# Side-chain swaps in a minibinder against ribosomal protein bS16

The binder covered a surface of the small ribosomal subunit protein bS16 from Rhodovibrio that spanned several strands, their neighbouring loops and a short stretch of helix. Arginines and lysines on this surface lay among prolines, aromatic rings and other nonpolar side chains.

Target sequence: MALAIRLQRGGAKKRPHFRIVVADNRSPRDGRFIETLGYYNPMVAPDHPDRQKVKTERAKYWIDQGAKPSDRVHRILSQAQVVPAFEVPKNQTKKNKPKAKAQERMEEERKRQEEAAKQAAEPADEGESAS

Starting binder, 89 residues: DELEDLIAELFDLFMEQDGDEDIDDELEKMLDDALYANNNNDLDGMYSILISIRNFLKAKMPEYIEDYDDFIEIVNKFIKVVEEKIKQQ

No experiment was performed, and every structure and effect on binding described here was predicted by a model. Each candidate was made from the best design so far, called the baseline, and compared with it. The starting binder could not be placed on the target with confidence.

## The binder's first and second helices

In silico, swapping leucine 31 to isoleucine in binder helix 2 had little effect on affinity. Both side chains are nonpolar and equal in size, differing only in where they branch. Neither design had a reliable pose, so there were no contacts to compare, and the starting binder remained the baseline.

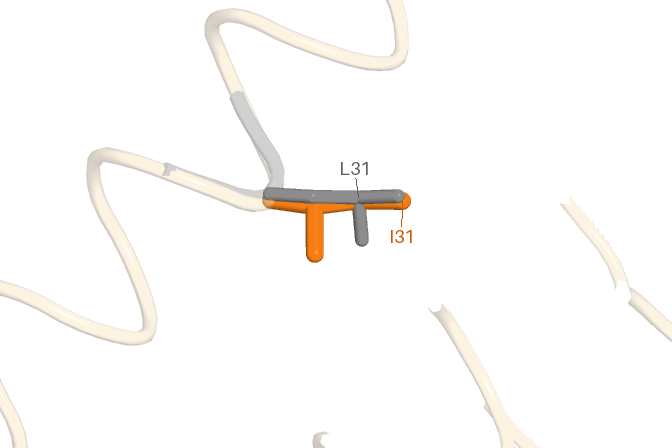
Leucine 31 to isoleucine, with the old binder laid onto the new pose and no target residue near enough to draw; close-ups show the old side chain in gray, the new one in orange and target residues in blue. These views use one predicted model apiece and draw its polar contacts as dashes; a bond that most other predictions lack is treated as absent in the text.

The candidate combining alanine 8 to glycine in helix 1 with leucine 35 to isoleucine in helix 2 was annotated as affinity-enhancing by prediction. The binder now adopted a defined pose. Its Gly8 only grazed target Lys14, Pro16 and Met43, while its Ile35 rested against target Met43, Val44 and Ala45, a nonpolar stretch of loop. Glycine may have made room and isoleucine may have fitted the loop well, but their contributions could not be separated. Both were carried into the new baseline.

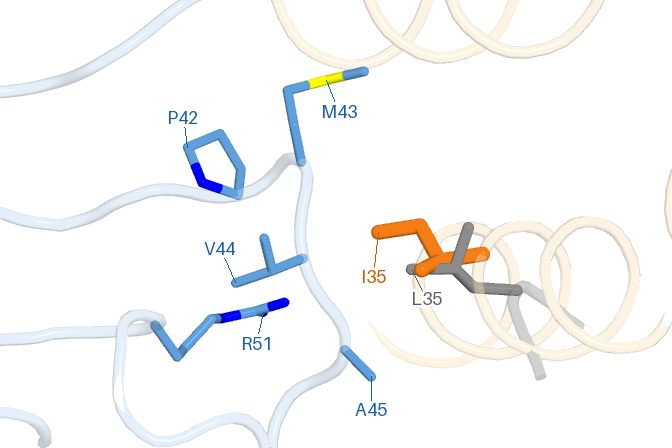
Leucine 35 to isoleucine, beside target Pro42, Met43, Val44, Ala45 and Arg51.

## Positions facing the target's strands and adjoining loops

Introducing methionine 15 to leucine together with aspartate 32 to methionine was predicted to lower binding sharply. In the baseline, binder Met15 in helix 1 lay against target Phe18, Tyr40 and Arg72. Binder Asp32 in helix 2 touched target Pro46 and formed a salt bridge with target Arg51. The candidate had no dependable pose. Reshaping a packed side chain or removing a charge partner could each have contributed, and the pair was dropped.

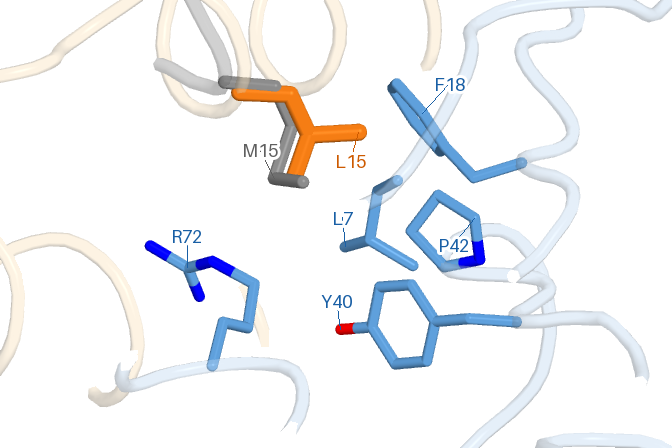
Methionine 15 to leucine near target Leu7, Phe18, Tyr40 and Arg72, with the variant laid onto the earlier design's pose.

With methionine 15 to valine alone, the candidate likely ranked alongside the baseline as a binder. The shorter side chain kept its contact with target Phe18 and exchanged target Tyr40 and Arg72 for Leu7. Elsewhere, binder Glu21 gained packing against target Phe86, while binder Glu28 lost its hydrogen bond to target Tyr40. These gains and losses may have balanced, and methionine was retained.

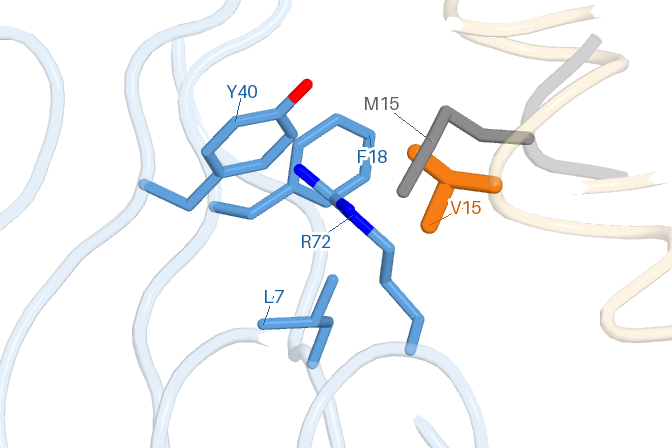
Methionine 15 to valine, among target Leu7, Phe18, Tyr40 and Arg72.

In the variant carrying glycine 8 to tyrosine and methionine 15 to lysine, predicted recognition of the target was far poorer than in the baseline. The binder could no longer be placed reliably. A large ring at binder position 8 might have crowded target Lys14, Pro16 and Met43, and a positive charge at position 15 would be poorly matched to target Phe18, Tyr40 and Arg72. Neither explanation was tested separately, and neither swap was kept.

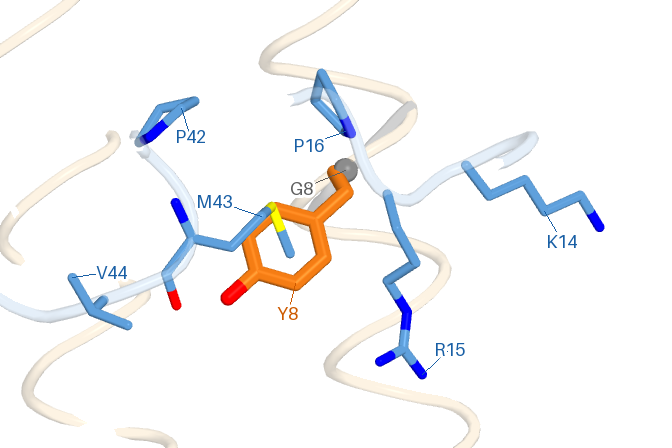
Glycine 8 to tyrosine near target Lys14, Pro16 and Met43, with the variant laid onto the earlier design's pose.

In silico, phenylalanine 11 to tyrosine combined with tyrosine 36 to serine greatly lowered affinity. Binder Phe11 in helix 1 had rested on target Pro42. Binder Tyr36 in helix 2 had lain along target Ala45, Pro46 and Asp47, hydrogen-bonding to the aspartate. The swaps added a hydroxyl at a nonpolar contact and removed a broad ring, and either might have accounted for the loss of a defined pose. The baseline was unchanged.

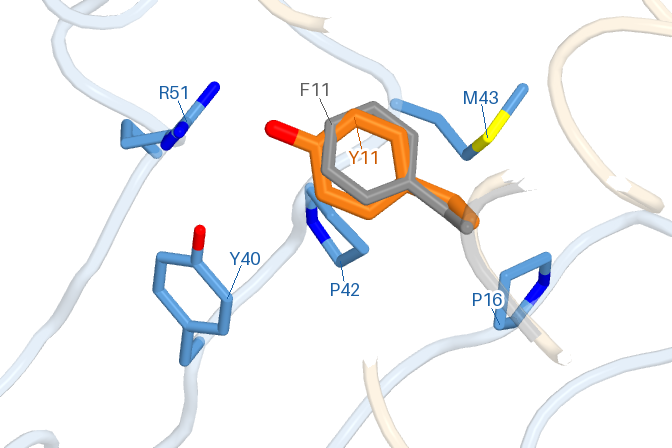
Phenylalanine 11 to tyrosine near target Pro16, Tyr40, Pro42 and Met43, with the variant laid onto the earlier design's pose.

## The target's C-terminal segment

The computed annotation for aspartate 25 to isoleucine, in binder helix 2, was strongly affinity-enhancing. The aspartate had formed a salt bridge with target Lys90, whereas the isoleucine packed against target Val88. Binder Asp20 also came into contact with target Gln92. A salt bridge exposed to water often contributes little, so covering nonpolar surface may have been worth more here. This candidate became the baseline.

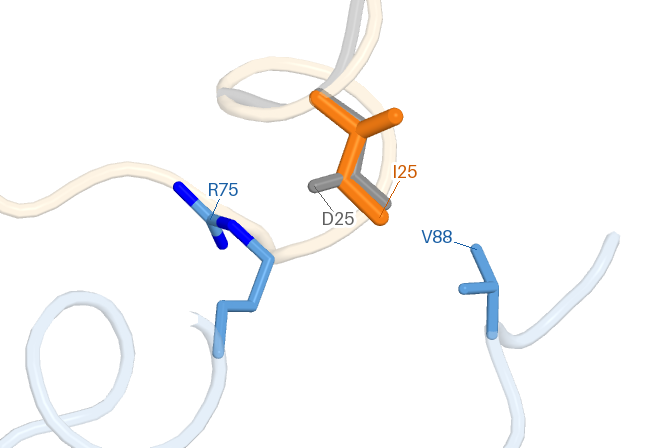
Aspartate 25 to isoleucine beside target Arg75 and Val88, with the old binder laid onto the new pose.

## Around the target's Pro16 and its Pro42 to Arg51 loop

Introducing phenylalanine 11 to methionine was predicted to raise binding. Where the ring had packed only against target Pro42, the methionine also reached target Pro16 and Met43. Next to it, binder Asp12 gained a hydrogen bond to the backbone of target Lys14. A flexible nonpolar chain probably followed this uneven surface better than a rigid ring. Met11 was carried into the new baseline.

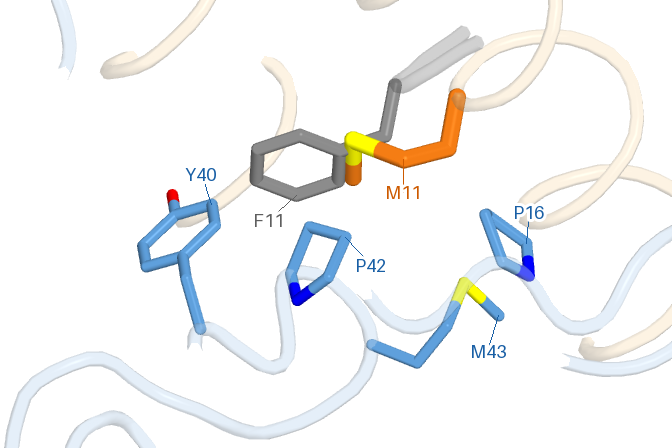
Phenylalanine 11 to methionine, among target Pro16, Tyr40, Pro42 and Met43.

With methionine 15 to leucine, now on its own, the candidate likely ranked far below the baseline as a binder. Leucine still packed against target Phe18, Tyr40 and Arg72 and added Pro42, but the backbone hydrogen bond from this position to target Arg72 disappeared. Binder Met11 also lost target Pro16 and Met43, and binder Asp12 lost its bond to the target Lys14 backbone. Since valine had been tolerated in an earlier baseline, leucine's particular shape, branching farther from the backbone, may have unseated helix 1. The swap was not kept.

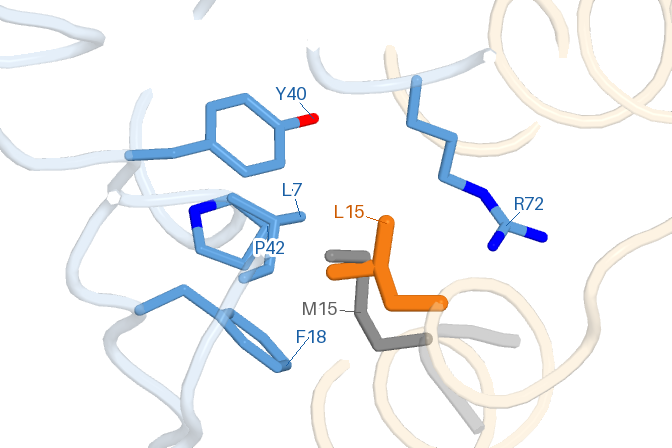
Methionine 15 to leucine, among target Leu7, Phe18, Tyr40, Pro42 and Arg72.

In the tyrosine 36 to alanine variant, modelled recognition of the target was poorer than in the baseline. Alanine made no lasting contact, giving up both the packing along target Ala45, Pro46 and Asp47 and the hydrogen bond to Asp47. A large side chain therefore appeared useful here, in keeping with the earlier candidate that contained serine at this position. Tyrosine stayed.

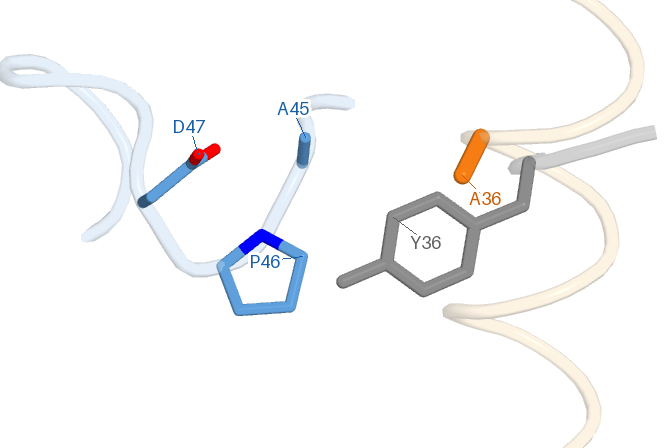
Tyrosine 36 to alanine, beside target Ala45, Pro46 and Asp47.

In silico, aspartate 12 to threonine in binder helix 1 lowered affinity. The aspartate had formed a salt bridge with target Arg9, hydrogen-bonded to the backbone of target Lys14 and touched target Pro16. Threonine instead bonded to the backbone of target Lys13, and the pose shifted. A neutral hydroxyl apparently could not replace the carboxylate beside this basic loop, and the swap was set aside.

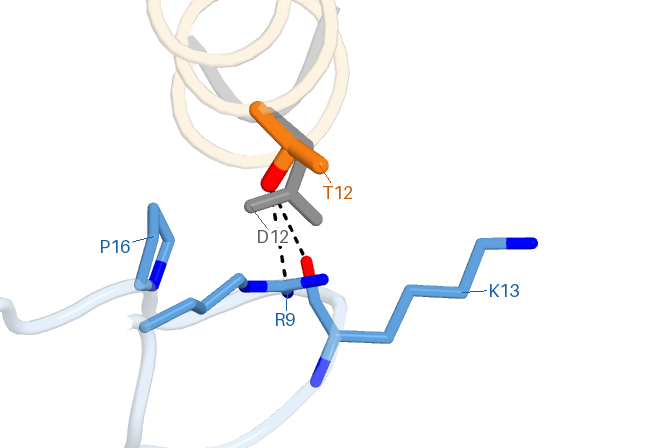
Aspartate 12 to threonine near target Arg9, Lys13 and Pro16, with the old binder laid onto the new pose.

Isoleucine 35 to proline was annotated as strongly affinity-reducing by prediction. Proline still met target Val44 and Ala45 but no longer packed against target Met43. In helix 1, binder Met11 lost target Pro16, and binder Asp12 lost its bond to the target Lys14 backbone. Proline lacks the amide hydrogen that a helix uses for its own hydrogen bonds, so a distortion of helix 2 may have spread across the interface. Isoleucine was retained.

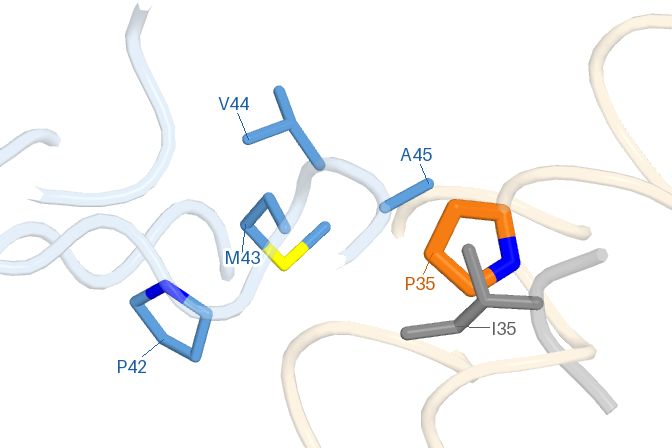
Isoleucine 35 to proline, beside target Pro42, Met43, Val44 and Ala45.

Introducing aspartate 32 to tyrosine was predicted to lower binding substantially. Tyrosine packed against target Pro46 and Arg51 and hydrogen-bonded to target Tyr40 and Arg51, but the salt bridge to Arg51 was gone. Binder Glu21 also lost its salt bridge with target Arg75. The new contacts seemingly did not make up for a compact negative charge, which the earlier methionine at this position had also lacked. The baseline kept its aspartate.

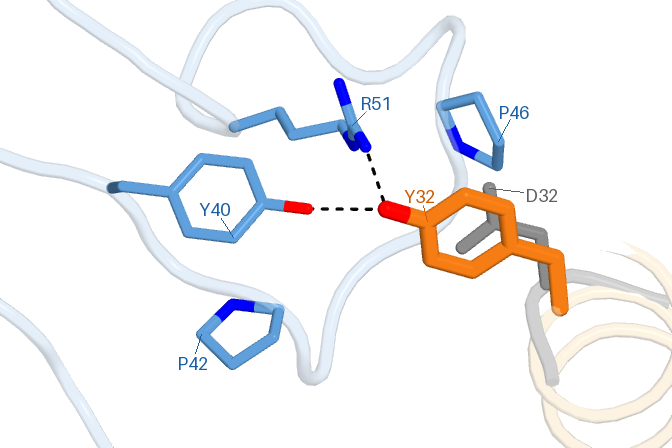
Aspartate 32 to tyrosine, among target Tyr40, Pro42, Pro46 and Arg51.

## The target's Arg75 helix and Arg15 loop

With glutamate 28 to tyrosine in helix 2, the candidate likely ranked below the baseline as a binder. The glutamate had formed salt bridges with target Arg51 and Arg75 and a hydrogen bond with target Tyr40, whereas the ring only packed against Arg75. Binder Phe14 also lost its packing on target Arg72, and binder Glu21 and Asp24 lost their salt bridges to target Arg75. An acid lying between arginines probably helped hold this region together, and Glu28 was retained.

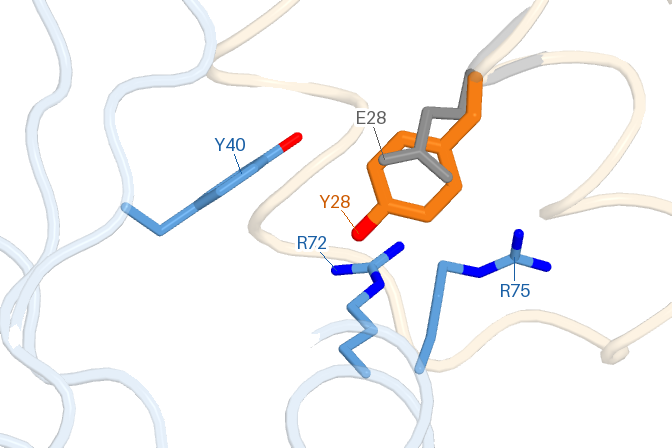
Glutamate 28 to tyrosine near target Tyr40, Arg72 and Arg75, with the old binder laid onto the new pose.

In the glutamate 21 to leucine variant, predicted recognition of the target was about equal to that of the baseline. The glutamate, in helix 2, had paired with target Arg75 and touched target Phe86, but it also sat near the like charge of target Asp71. Leucine packed against target Arg75, Phe86 and Val88, while binder Asp24 lost its salt bridge to that arginine. Added packing and relief of repulsion may have offset the lost charge pairs. The baseline did not change.

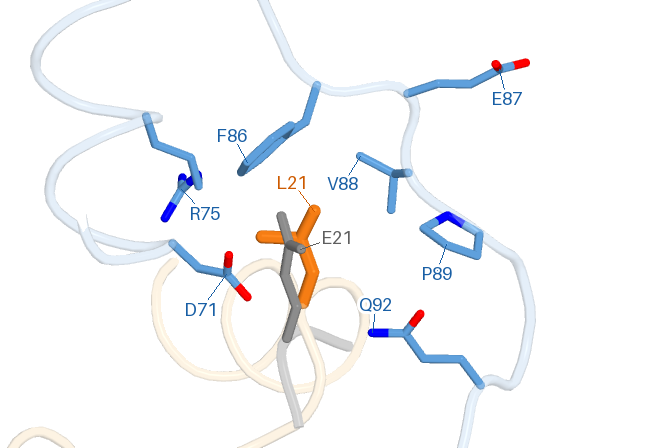
Glutamate 21 to leucine, near target Asp71, Arg75, Phe86 and Val88.

In silico, methionine 15 to leucine together with lysine 29 to aspartate greatly lowered affinity. Binder Lys29 in helix 2 had made no persistent contact, and the aspartate formed a salt bridge with target Arg75. However, the pose shifted, and binder Glu21 and Asp24 lost their own bridges to that arginine. Binder Leu15 packed against target Pro16, Phe18, Pro42 and Arg72, without Met15's contact with target Tyr40 or its backbone bond to Arg72. Leucine alone had already caused a large predicted loss, so the effect of Asp29 remained unresolved. Neither swap was kept.

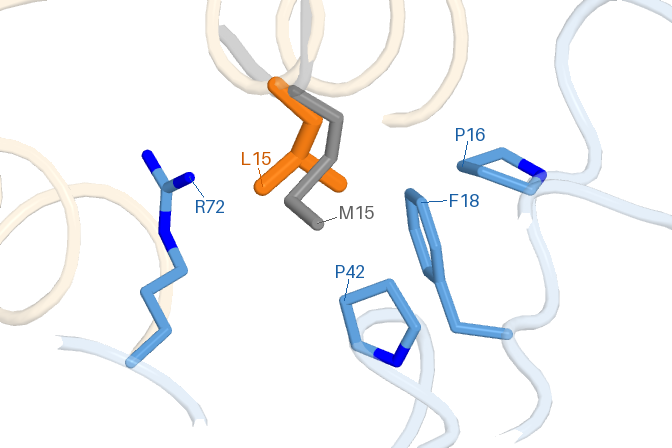
Methionine 15 to leucine near target Pro16, Phe18, Pro42 and Arg72, with the old binder laid onto the new pose.

The computed annotation for glutamate 4 to lysine, near the start of binder helix 1, was essentially affinity-neutral. A salt bridge with target Arg15 gave way to a pair of like charges, but the packing and the backbone hydrogen bond with that arginine persisted. Those charge-independent contacts may have mattered more at this position. Glutamate remained in the baseline.

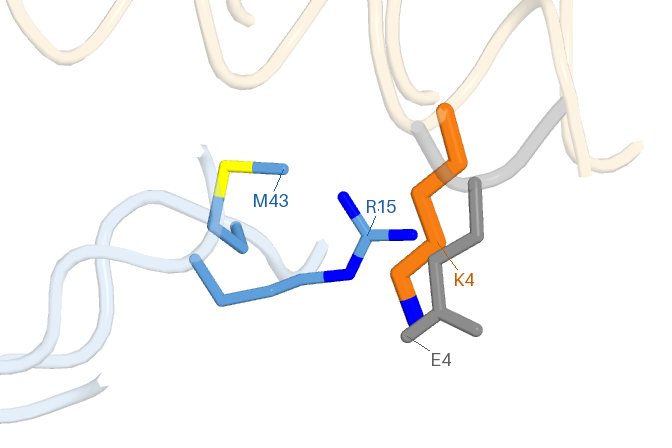
Glutamate 4 to lysine, beside target Arg15 and Met43.

## The resulting interface

The best design carried alanine 8 to glycine, phenylalanine 11 to methionine, aspartate 25 to isoleucine and leucine 35 to isoleucine. It was predicted to bind far better than the starting binder, with a confidently modelled interface. In this complex, binder Ile25 packed against target Arg75 rather than Val88, so its exact partner was less certain than its predicted benefit.

Final binder sequence: DELEDLIGELMDLFMEQDGDEDIDIELEKMLDDAIYANNNNDLDGMYSILISIRNFLKAKMPEYIEDYDDFIEIVNKFIKVVEEKIKQQ

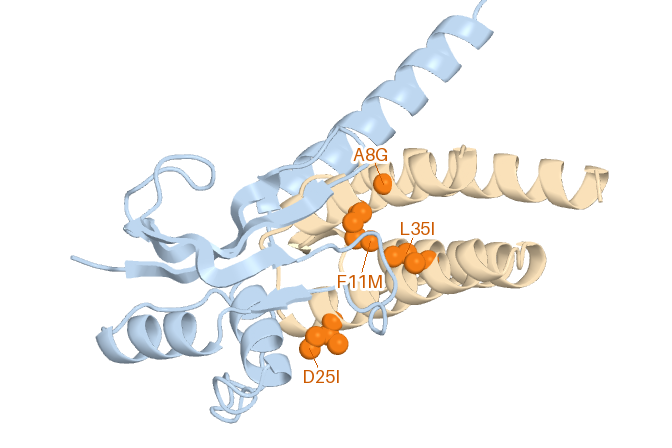
The whole final complex, with the target in pale blue, the binder in pale orange and the side chains that differ from the start as orange spheres.

The predictions favored nonpolar side chains of well-matched shape on the target's hydrophobic patches. These were binder Met11 against target Pro16, Pro42 and Met43, binder Met15 against target Phe18, Tyr40 and Arg72, and isoleucine at binder position 25. Binder Ile35 and Tyr36 covered the target loop from Met43 to Asp47. Gly8 and Ile35 were favored as a pair, with their individual benefits unresolved.

The predictions also favored acids at particular sites: binder Asp12 facing target Arg9, binder Glu28 between target Arg51 and Arg75, and binder Asp32 facing target Arg51. Charge appeared to matter less at binder positions 4 and 21. The swaps to avoid, by these predictions, were leucine at binder position 15, proline at 35, alanine at 36, threonine at 12 and tyrosine at 28 or 32. Keeping or adding local contacts was not enough when a swap removed a well-placed charge or disturbed contacts elsewhere along the helices.